The target is a cupin domain-containing protein from an unclassified Roseovarius.

Target sequence: MPADERPCVVRAGRRRKLSYSGLTSTDYMGFEDHLLSASLDGQLALGMSTYQPGGNSGDELYTHTGEEAGLVIKGQIDLHLDGKVFRLGTGDSFSFAANLPHRYSNPGDSEAQIVWANTPVNLRR

Starting minibinder: MRKISKKQLKKIIRKMASIEDIEEMEKYAKKALKKYGLSEEEIYDVILYVKFLFLESGPQPPKITKEIFEFFLEQFVDEFFAQ

The predicted pose of the binder on its target:
């Protein structure tokens, strides 16, 4: 879709969602992801991840191409990055080359949220 | 006025997910969903959902298994019909 014809706004109540709640076969308990981007036809993806207490993005560290950046908007998040663990609070931000092994977890006893961006937009098959 | 069932929408989305070329996936989706009277906005939402399923990102698990795909598909279809 041409850039001037792409949707540009996503209303808070109309976000596209992927929720791992109720999925019994994984370590992704209490994890939910919202797409904040109105389009994936450009160079940026913007999302928001919500982690219930003890929730995480999985047990394995992973990599992908490009860069990842974000901001903790609620609660606490452990960023596991390149063999280190950074405990982040509300208002803390991060950015890193995504080919460094990484994952996220909520070490706290309340809900946590991050807003994140990835570039480029890659669709894994 | 759309005339699509949950079962029909799931079948179309499963087909979309099997199409490796993104442009071909979009072409298929537009044709298939127009036939059932979905609006351009609704068709775009379905396409974006499929792209989101396969989006490479740090906070998401690195793999979408068949079981995970079907779990997400049920969520999407329920929400689509709740609008």
């Amino acid at each position: 879709m041409p850039a001037d014809e792409r949707p540009c706004v996503v209303r808070a109540g109309r976000r596209r969602k992927l929720s791992y709640s109720g999925l019994t076969s994984t370590d992704y308990m209490g994890f939910e992801d919202h797409l904040l981007s109105a389009s994936l036809d450009g160079q940026l993806a913007l999302g928001m991840s919500t982690y219930q207490p003890g929730g995480n993005s999985g047990d394995e560290l992973y990599t992908h191409t490009g860069e990842e950046a974000g901001l903790v908007i609620k609660g606490q998040i452990d960023l596991h990055l390149d063999g280190k663990v950074f405990r982040l609070g509300t208002g803390d931000s991060f950015s890193f080359a995504a080919n460094l092994p990484h994952r996220y977890s909520n070490p706290g006893d309340s809900e946590a949220q991050i807003v994140w961006a990835n570039t480029p937009v890659n669709l894994r098959r | 006025m759309r005339k699509i069932s949950k079962k029909q929408l799931k079948k179309i989305i499963r087909k979309m997910a099997s199409i490796e070329d993104i442009e071909e996936m979009e072409k298929y989706a537009k044709k298939a969903l127009k036939k059932y009277g979905l609006s351009e906005e609704e068709i775009y939402d379905v396409i974006l959902y499929v792209k989101f399923l396969f989006l490479e990102s740090g906070p998401q698990p690195p793999k979408i298994t068949k079981e995970i795909f079907e779990f997400f598909l049920e969520q999407f279809v329920d929400e689509f019909f709740a609008q």

All structures here are computed models of the binder with its target, and the binding outcomes are predicted from them, not measured.

## Mutant 1: Q60N

Q60, in a binder loop, only grazes target L18, F31, D33, Y62 and R124. Shortening it to asparagine leaves predicted binding about the same. N60 still brushes D33, Y62 and R124, suggesting that neither amide contributes much. The starting design remains the parent, the best design so far and the base for the next mutant.

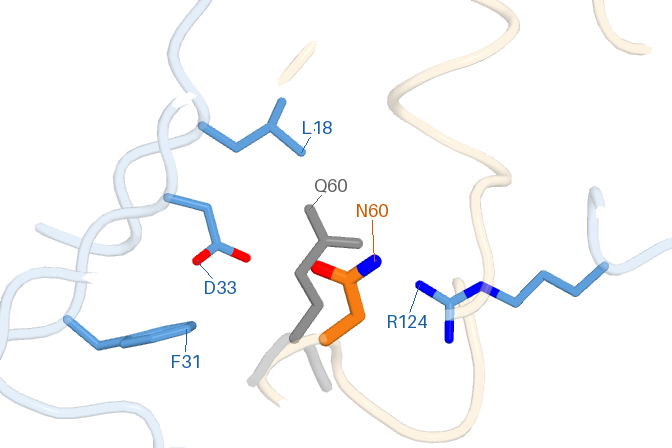
Q60N, with the old side chain gray, the new one orange, and target L18, F31, D33 and R124 blue. The close-ups each come from a single predicted structure, whose polar contacts are dashed; a bond that most other predictions lack is treated as absent in the text.

## Mutant 2: L55M+F72L

L55 in binder helix 3 rests against target L40, A45 and L123, while F72 in helix 4 covers target L18, S19 and Y20. The predicted effect is neutral, and the parent stays. M55 trades A45 for target W116, and L72 keeps L18 and Y20. Both sites seem to tolerate another hydrophobic side chain.

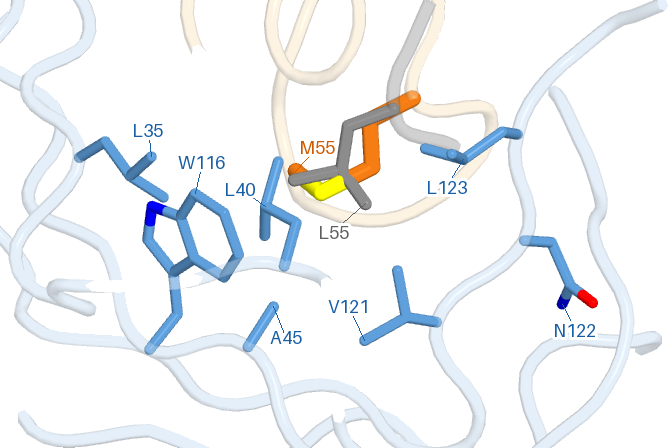
L55M among target L40, A45, W116 and L123.

## Mutant 3: P59D+F72P

P59 in binder helix 3 touches target F31, Y104, I114 and W116, and binder F72 lies along target L18 to Y20. Predicted affinity falls sharply, and the pair is discarded. The binder cannot be placed reliably, so its new contacts are unknown. Aspartate may bury a charge among hydrophobic residues, and proline, lacking a backbone NH, may break helix 4.

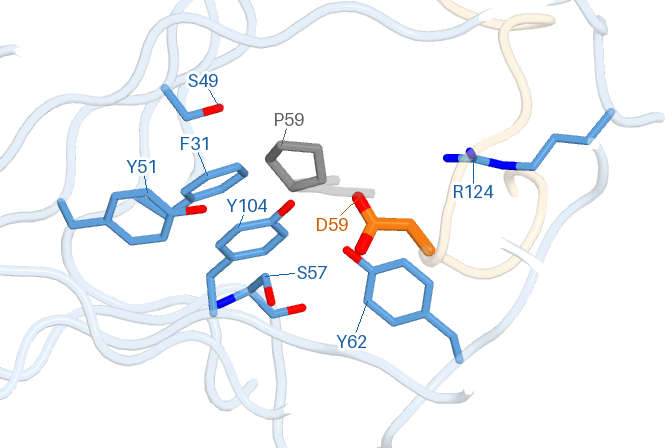
P59D laid onto the parent's pose, near target F31, Y51, Y62 and Y104.

## Mutant 4: S57T

Binder S57, in helix 3, sits against target N118. With threonine, the modelled interface holds steady, and the parent is retained. T57 touches target W116 instead, and binder P59 loses target Y104. The added methyl group appears to rearrange packing without a net gain.

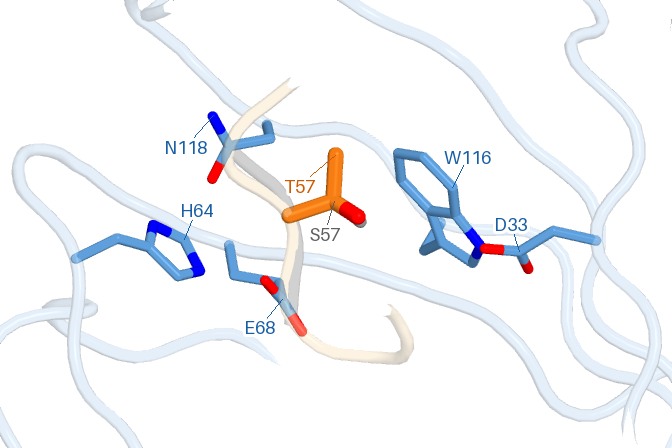
S57T beside target H64, W116 and N118.

## Mutant 5: Y44T+F72L

Y44 in binder helix 3 contacts target M1 and P7 and hydrogen-bonds to S39 and the A38 backbone. Binder F72 covers target L18 to Y20. Predicted binding hardly moves, so neither change is kept. T44 merely brushes P7, while L72 holds L18 and Y20. Despite its contacts, the tyrosine looks dispensable.

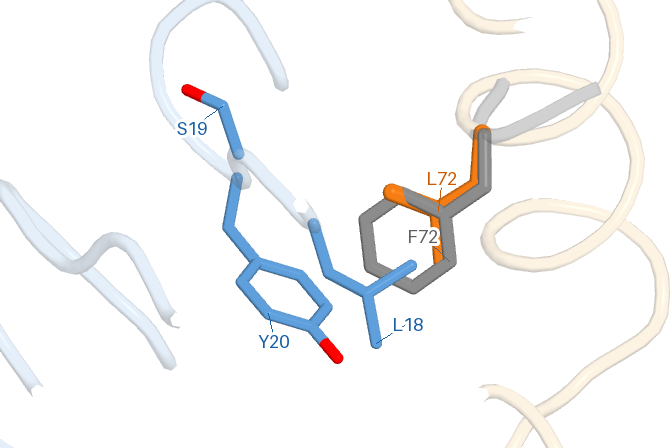
F72L against target L18, S19 and Y20.

## Mutant 6: L53A+Q75N

L53 in binder helix 3 touches target L18, and Q75 in helix 4 hydrogen-bonds to the target's S19 backbone. Predicted affinity stays level, and the parent stands. Both shorter side chains all but lose these partners, which suggests that the contacts are peripheral.

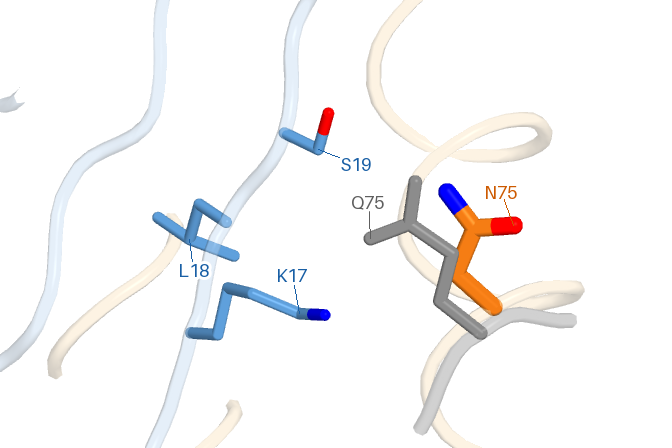
Q75N near target K17, L18 and S19.

## Mutant 7: S57A+F71H

Binder S57 touches target N118, and F71 in helix 4 lies across the target loop from Y20 to L23. This pair is predicted to improve binding, and the mutant becomes the parent.

A57 contacts target W116 as well as N118. H71 stays against G22 and L23 and adds hydrogen bonds to the backbone of target S19 and S21. Histidine plausibly suits this loop because its ring can both pack and satisfy exposed backbone groups, while alanine favors a helix. Neither change is tested alone, so the gain belongs to the pair.

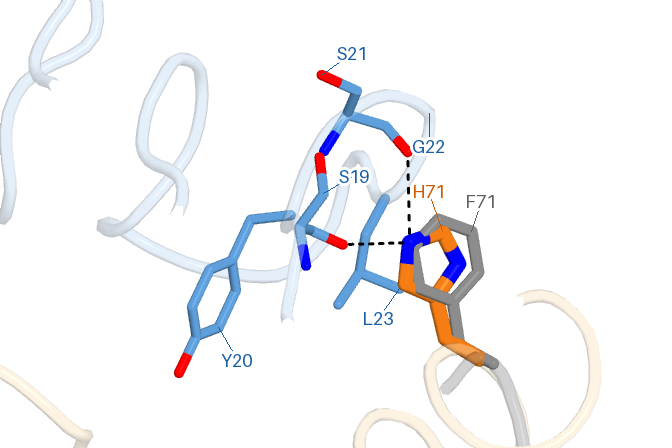
F71H along the target stretch from S19 to L23.

## Mutant 8: L55F+P59N

In the new parent, binder L55 contacts target L40, A45 and L123, and binder P59 contacts target F31, S49, Y51, Y104 and W116. The modelled interface improves, and both changes carry forward.

F55 now meets target A45, W116 and N118, while N59 hydrogen-bonds to target H64 and the N122 backbone. Binder E56 also switches partners, leaving target N122 and R124 for L18 and a hydrogen bond to Y20, close to the like-charged D33. Removing proline may let this end of helix 3 resettle as the larger ring reaches W116, but the two effects cannot be separated.

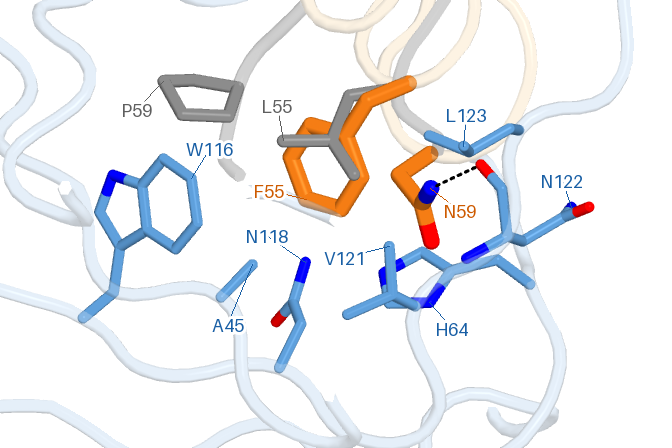
L55F+P59N, with the old binder laid onto the new pose, near target A45, H64, W116, N118 and N122.

## Mutant 9: G58V

G58 in binder helix 3 shares a backbone hydrogen bond with target R124. Valine has a neutral predicted effect and is not adopted. It lies against target N122 through R125, but binder A17 and F54 lose contacts with R125, and binder E56 loses its bond to target Y20. Gains and losses may cancel.

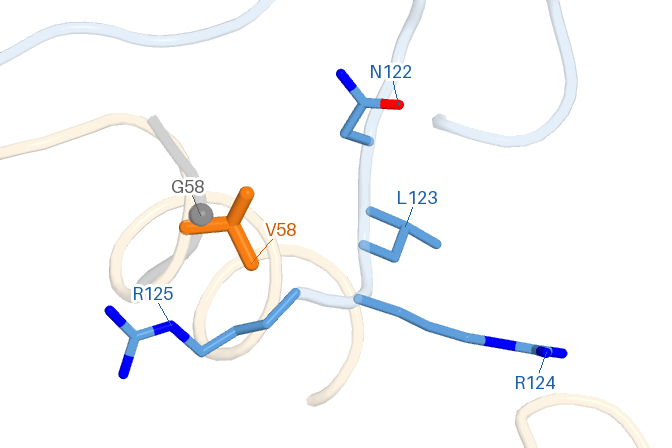
G58V beside target N122, L123, R124 and R125.

## Mutant 10: E56V

E56 in binder helix 3 touches target L18, bonds to Y20 and sits near the negative D33. Predicted affinity is essentially unchanged, so glutamate stays. V56 keeps only L18, binder N59 loses target H64, and binder D45 gains a salt bridge to target R14. Relief from charge repulsion may help offset the lost hydrogen bonds.

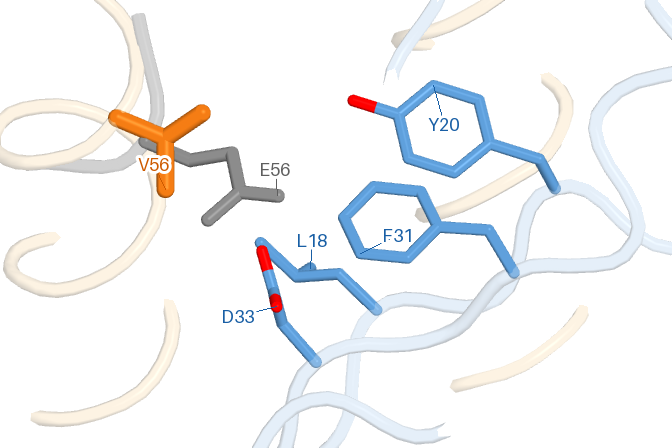
E56V among target L18, Y20, F31 and D33.

## Mutant 11: F55M+F72E

Binder F55 rests against target A45, W116 and N118, and binder F72 against target L18 to Y20. The mutant is predicted to diminish binding greatly and is dropped. The binder shifts position, with M55 exchanging N118 for target L40, and E72 bonding to the S19 backbone but losing Y20. Methionine is tolerated in mutant 2, though in a different parent, so the likelier cause is a charge placed on a hydrophobic patch.

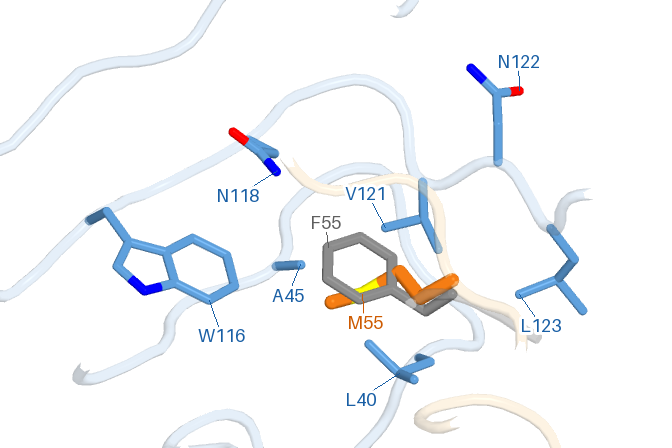
F55M among target L40, A45, W116 and N118.

## Mutant 12: H71E

Binder H71 bonds to the backbone of target S19 and S21 and touches G22 and L23. With glutamate, the modelled interface deteriorates, so histidine stays. E71 retains only L23. A carboxylate offers neither a ring nor a hydrogen-bond donor, which probably makes it a poor match for this loop.

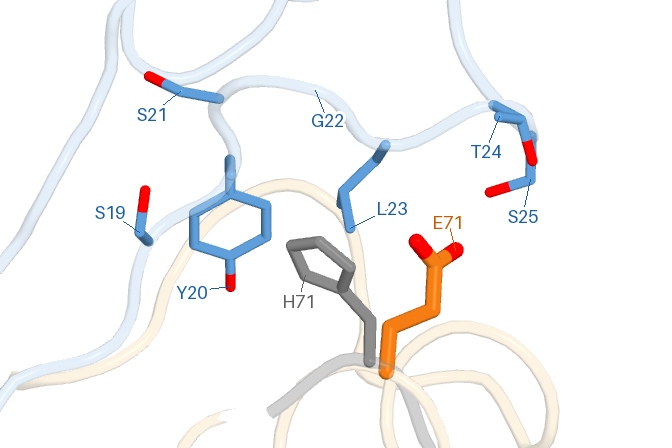
H71E along the target stretch from S19 to S25.

## Mutant 13: Y49F+E56D

Y49 in binder helix 3 skims target L18, while binder E56 contacts target L18, Y20 and D33. The predicted effect is negative, and the parent is kept. F49 settles against L18, and D56 loses the Y20 bond while staying near D33. Valine loses that bond at no net cost, so the trouble may be keeping the repulsion without the bond. Y49F could also contribute.

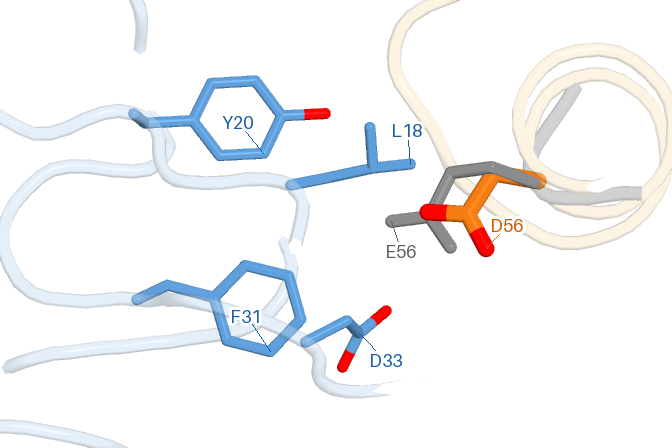
E56D among target L18, Y20, F31 and D33.

## Mutant 14: E67Q+F72Y

In binder helix 4, E67 touches target L23 and hydrogen-bonds to S25, while binder F72 covers target L18 to Y20. Together the changes are predicted to impair binding and are set aside. Q67 loses S25 and scarcely reaches L23. Y72 keeps the old ring's contacts, but binder E56 loses its bond to Y20. Either the lost hydrogen bonds or a poorly accommodated hydroxyl could be responsible.

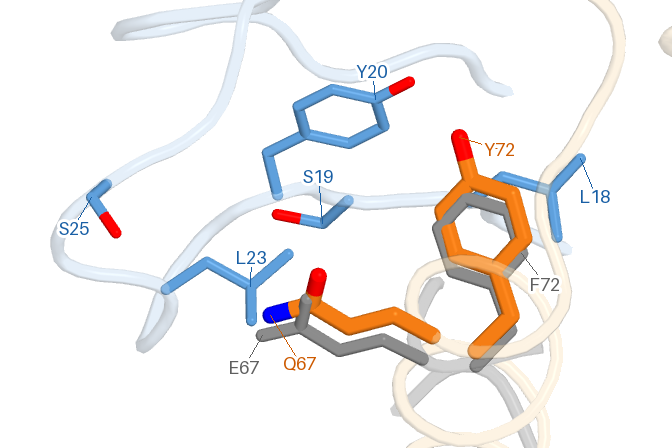
E67Q+F72Y near target L18, S19, Y20, L23 and S25.

## Mutant 15: L53I+E79F

Binder L53 touches target L18, and E79 in binder helix 4 forms a salt bridge with target K17. Predicted binding is much the same, leaving the parent in place. I53 keeps L18, whereas F79 finds no consistent partner. The salt bridge seems to add little, as is common where water competes for charges.

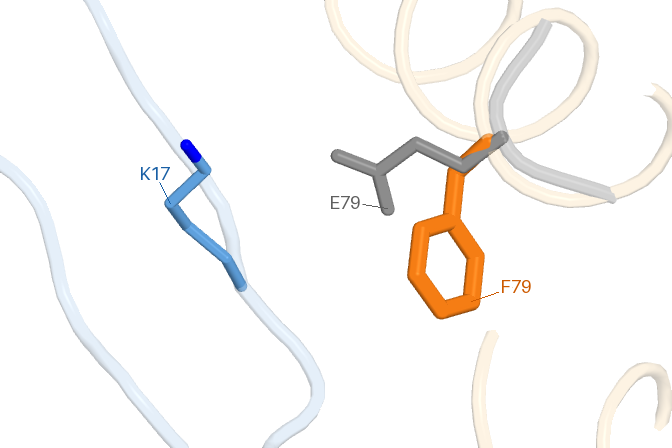
E79F near target K17.

## Mutant 16: P61G

P61, in the binder loop between helices 3 and 4, leans on target Y62. Glycine is predicted to boost binding and is kept. G61 only grazes the target's S57 and Y62, so its contacts do not explain the gain. A more flexible loop may let neighboring residues settle better.

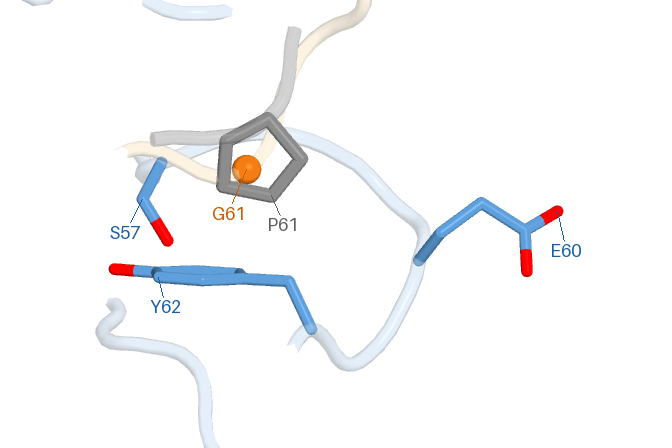
P61G near target S57, E60 and Y62.

## The final design and what the target favors

The best design is mutant 16, which carries L55F+S57A+P59N+P61G+F71H. It is predicted to bind far better than the starting design, and its interface is modelled with confidence.

Final sequence: MRKISKKQLKKIIRKMASIEDIEEMEKYAKKALKKYGLSEEEIYDVILYVKFLFFEAGNQGPKITKEIFEHFLEQFVDEFFAQ

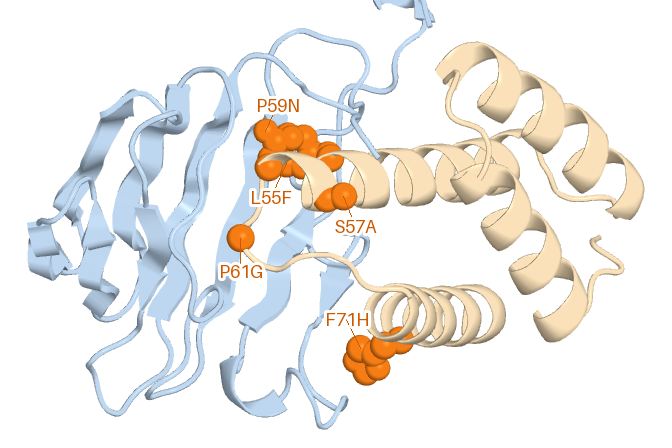
The whole final complex, with the target pale blue, the binder pale orange, and side chains that differ from the start as orange spheres.

The predictions favor a hydrophobic face built from binder helices 3 and 4. They support phenylalanine at 55, against target A45, W116 and N118, and a nonpolar residue at 72, over target L18 and Y20, where phenylalanine is retained and leucine appears tolerated. Binder L48, K51, F52 and F54 also contact the target around L18, L35, L40 and L123, but are never varied.

Around this face, the models favor polar side chains that reach the target's backbone: histidine at 71 for target S19 and S21, and asparagine at 59 for target N122. These arrive with alanine at 57 and phenylalanine at 55, respectively, so the evidence is for the pairs. Glycine is preferred over proline at binder position 61, while positions 44, 53, 75 and 79 look permissive.

The predictions argue against glutamate at binder position 71. Less certainly, because the changes come in pairs, they also disfavor glutamate or proline at 72, aspartate at 59, and the combinations Y49F+E56D and E67Q+F72Y.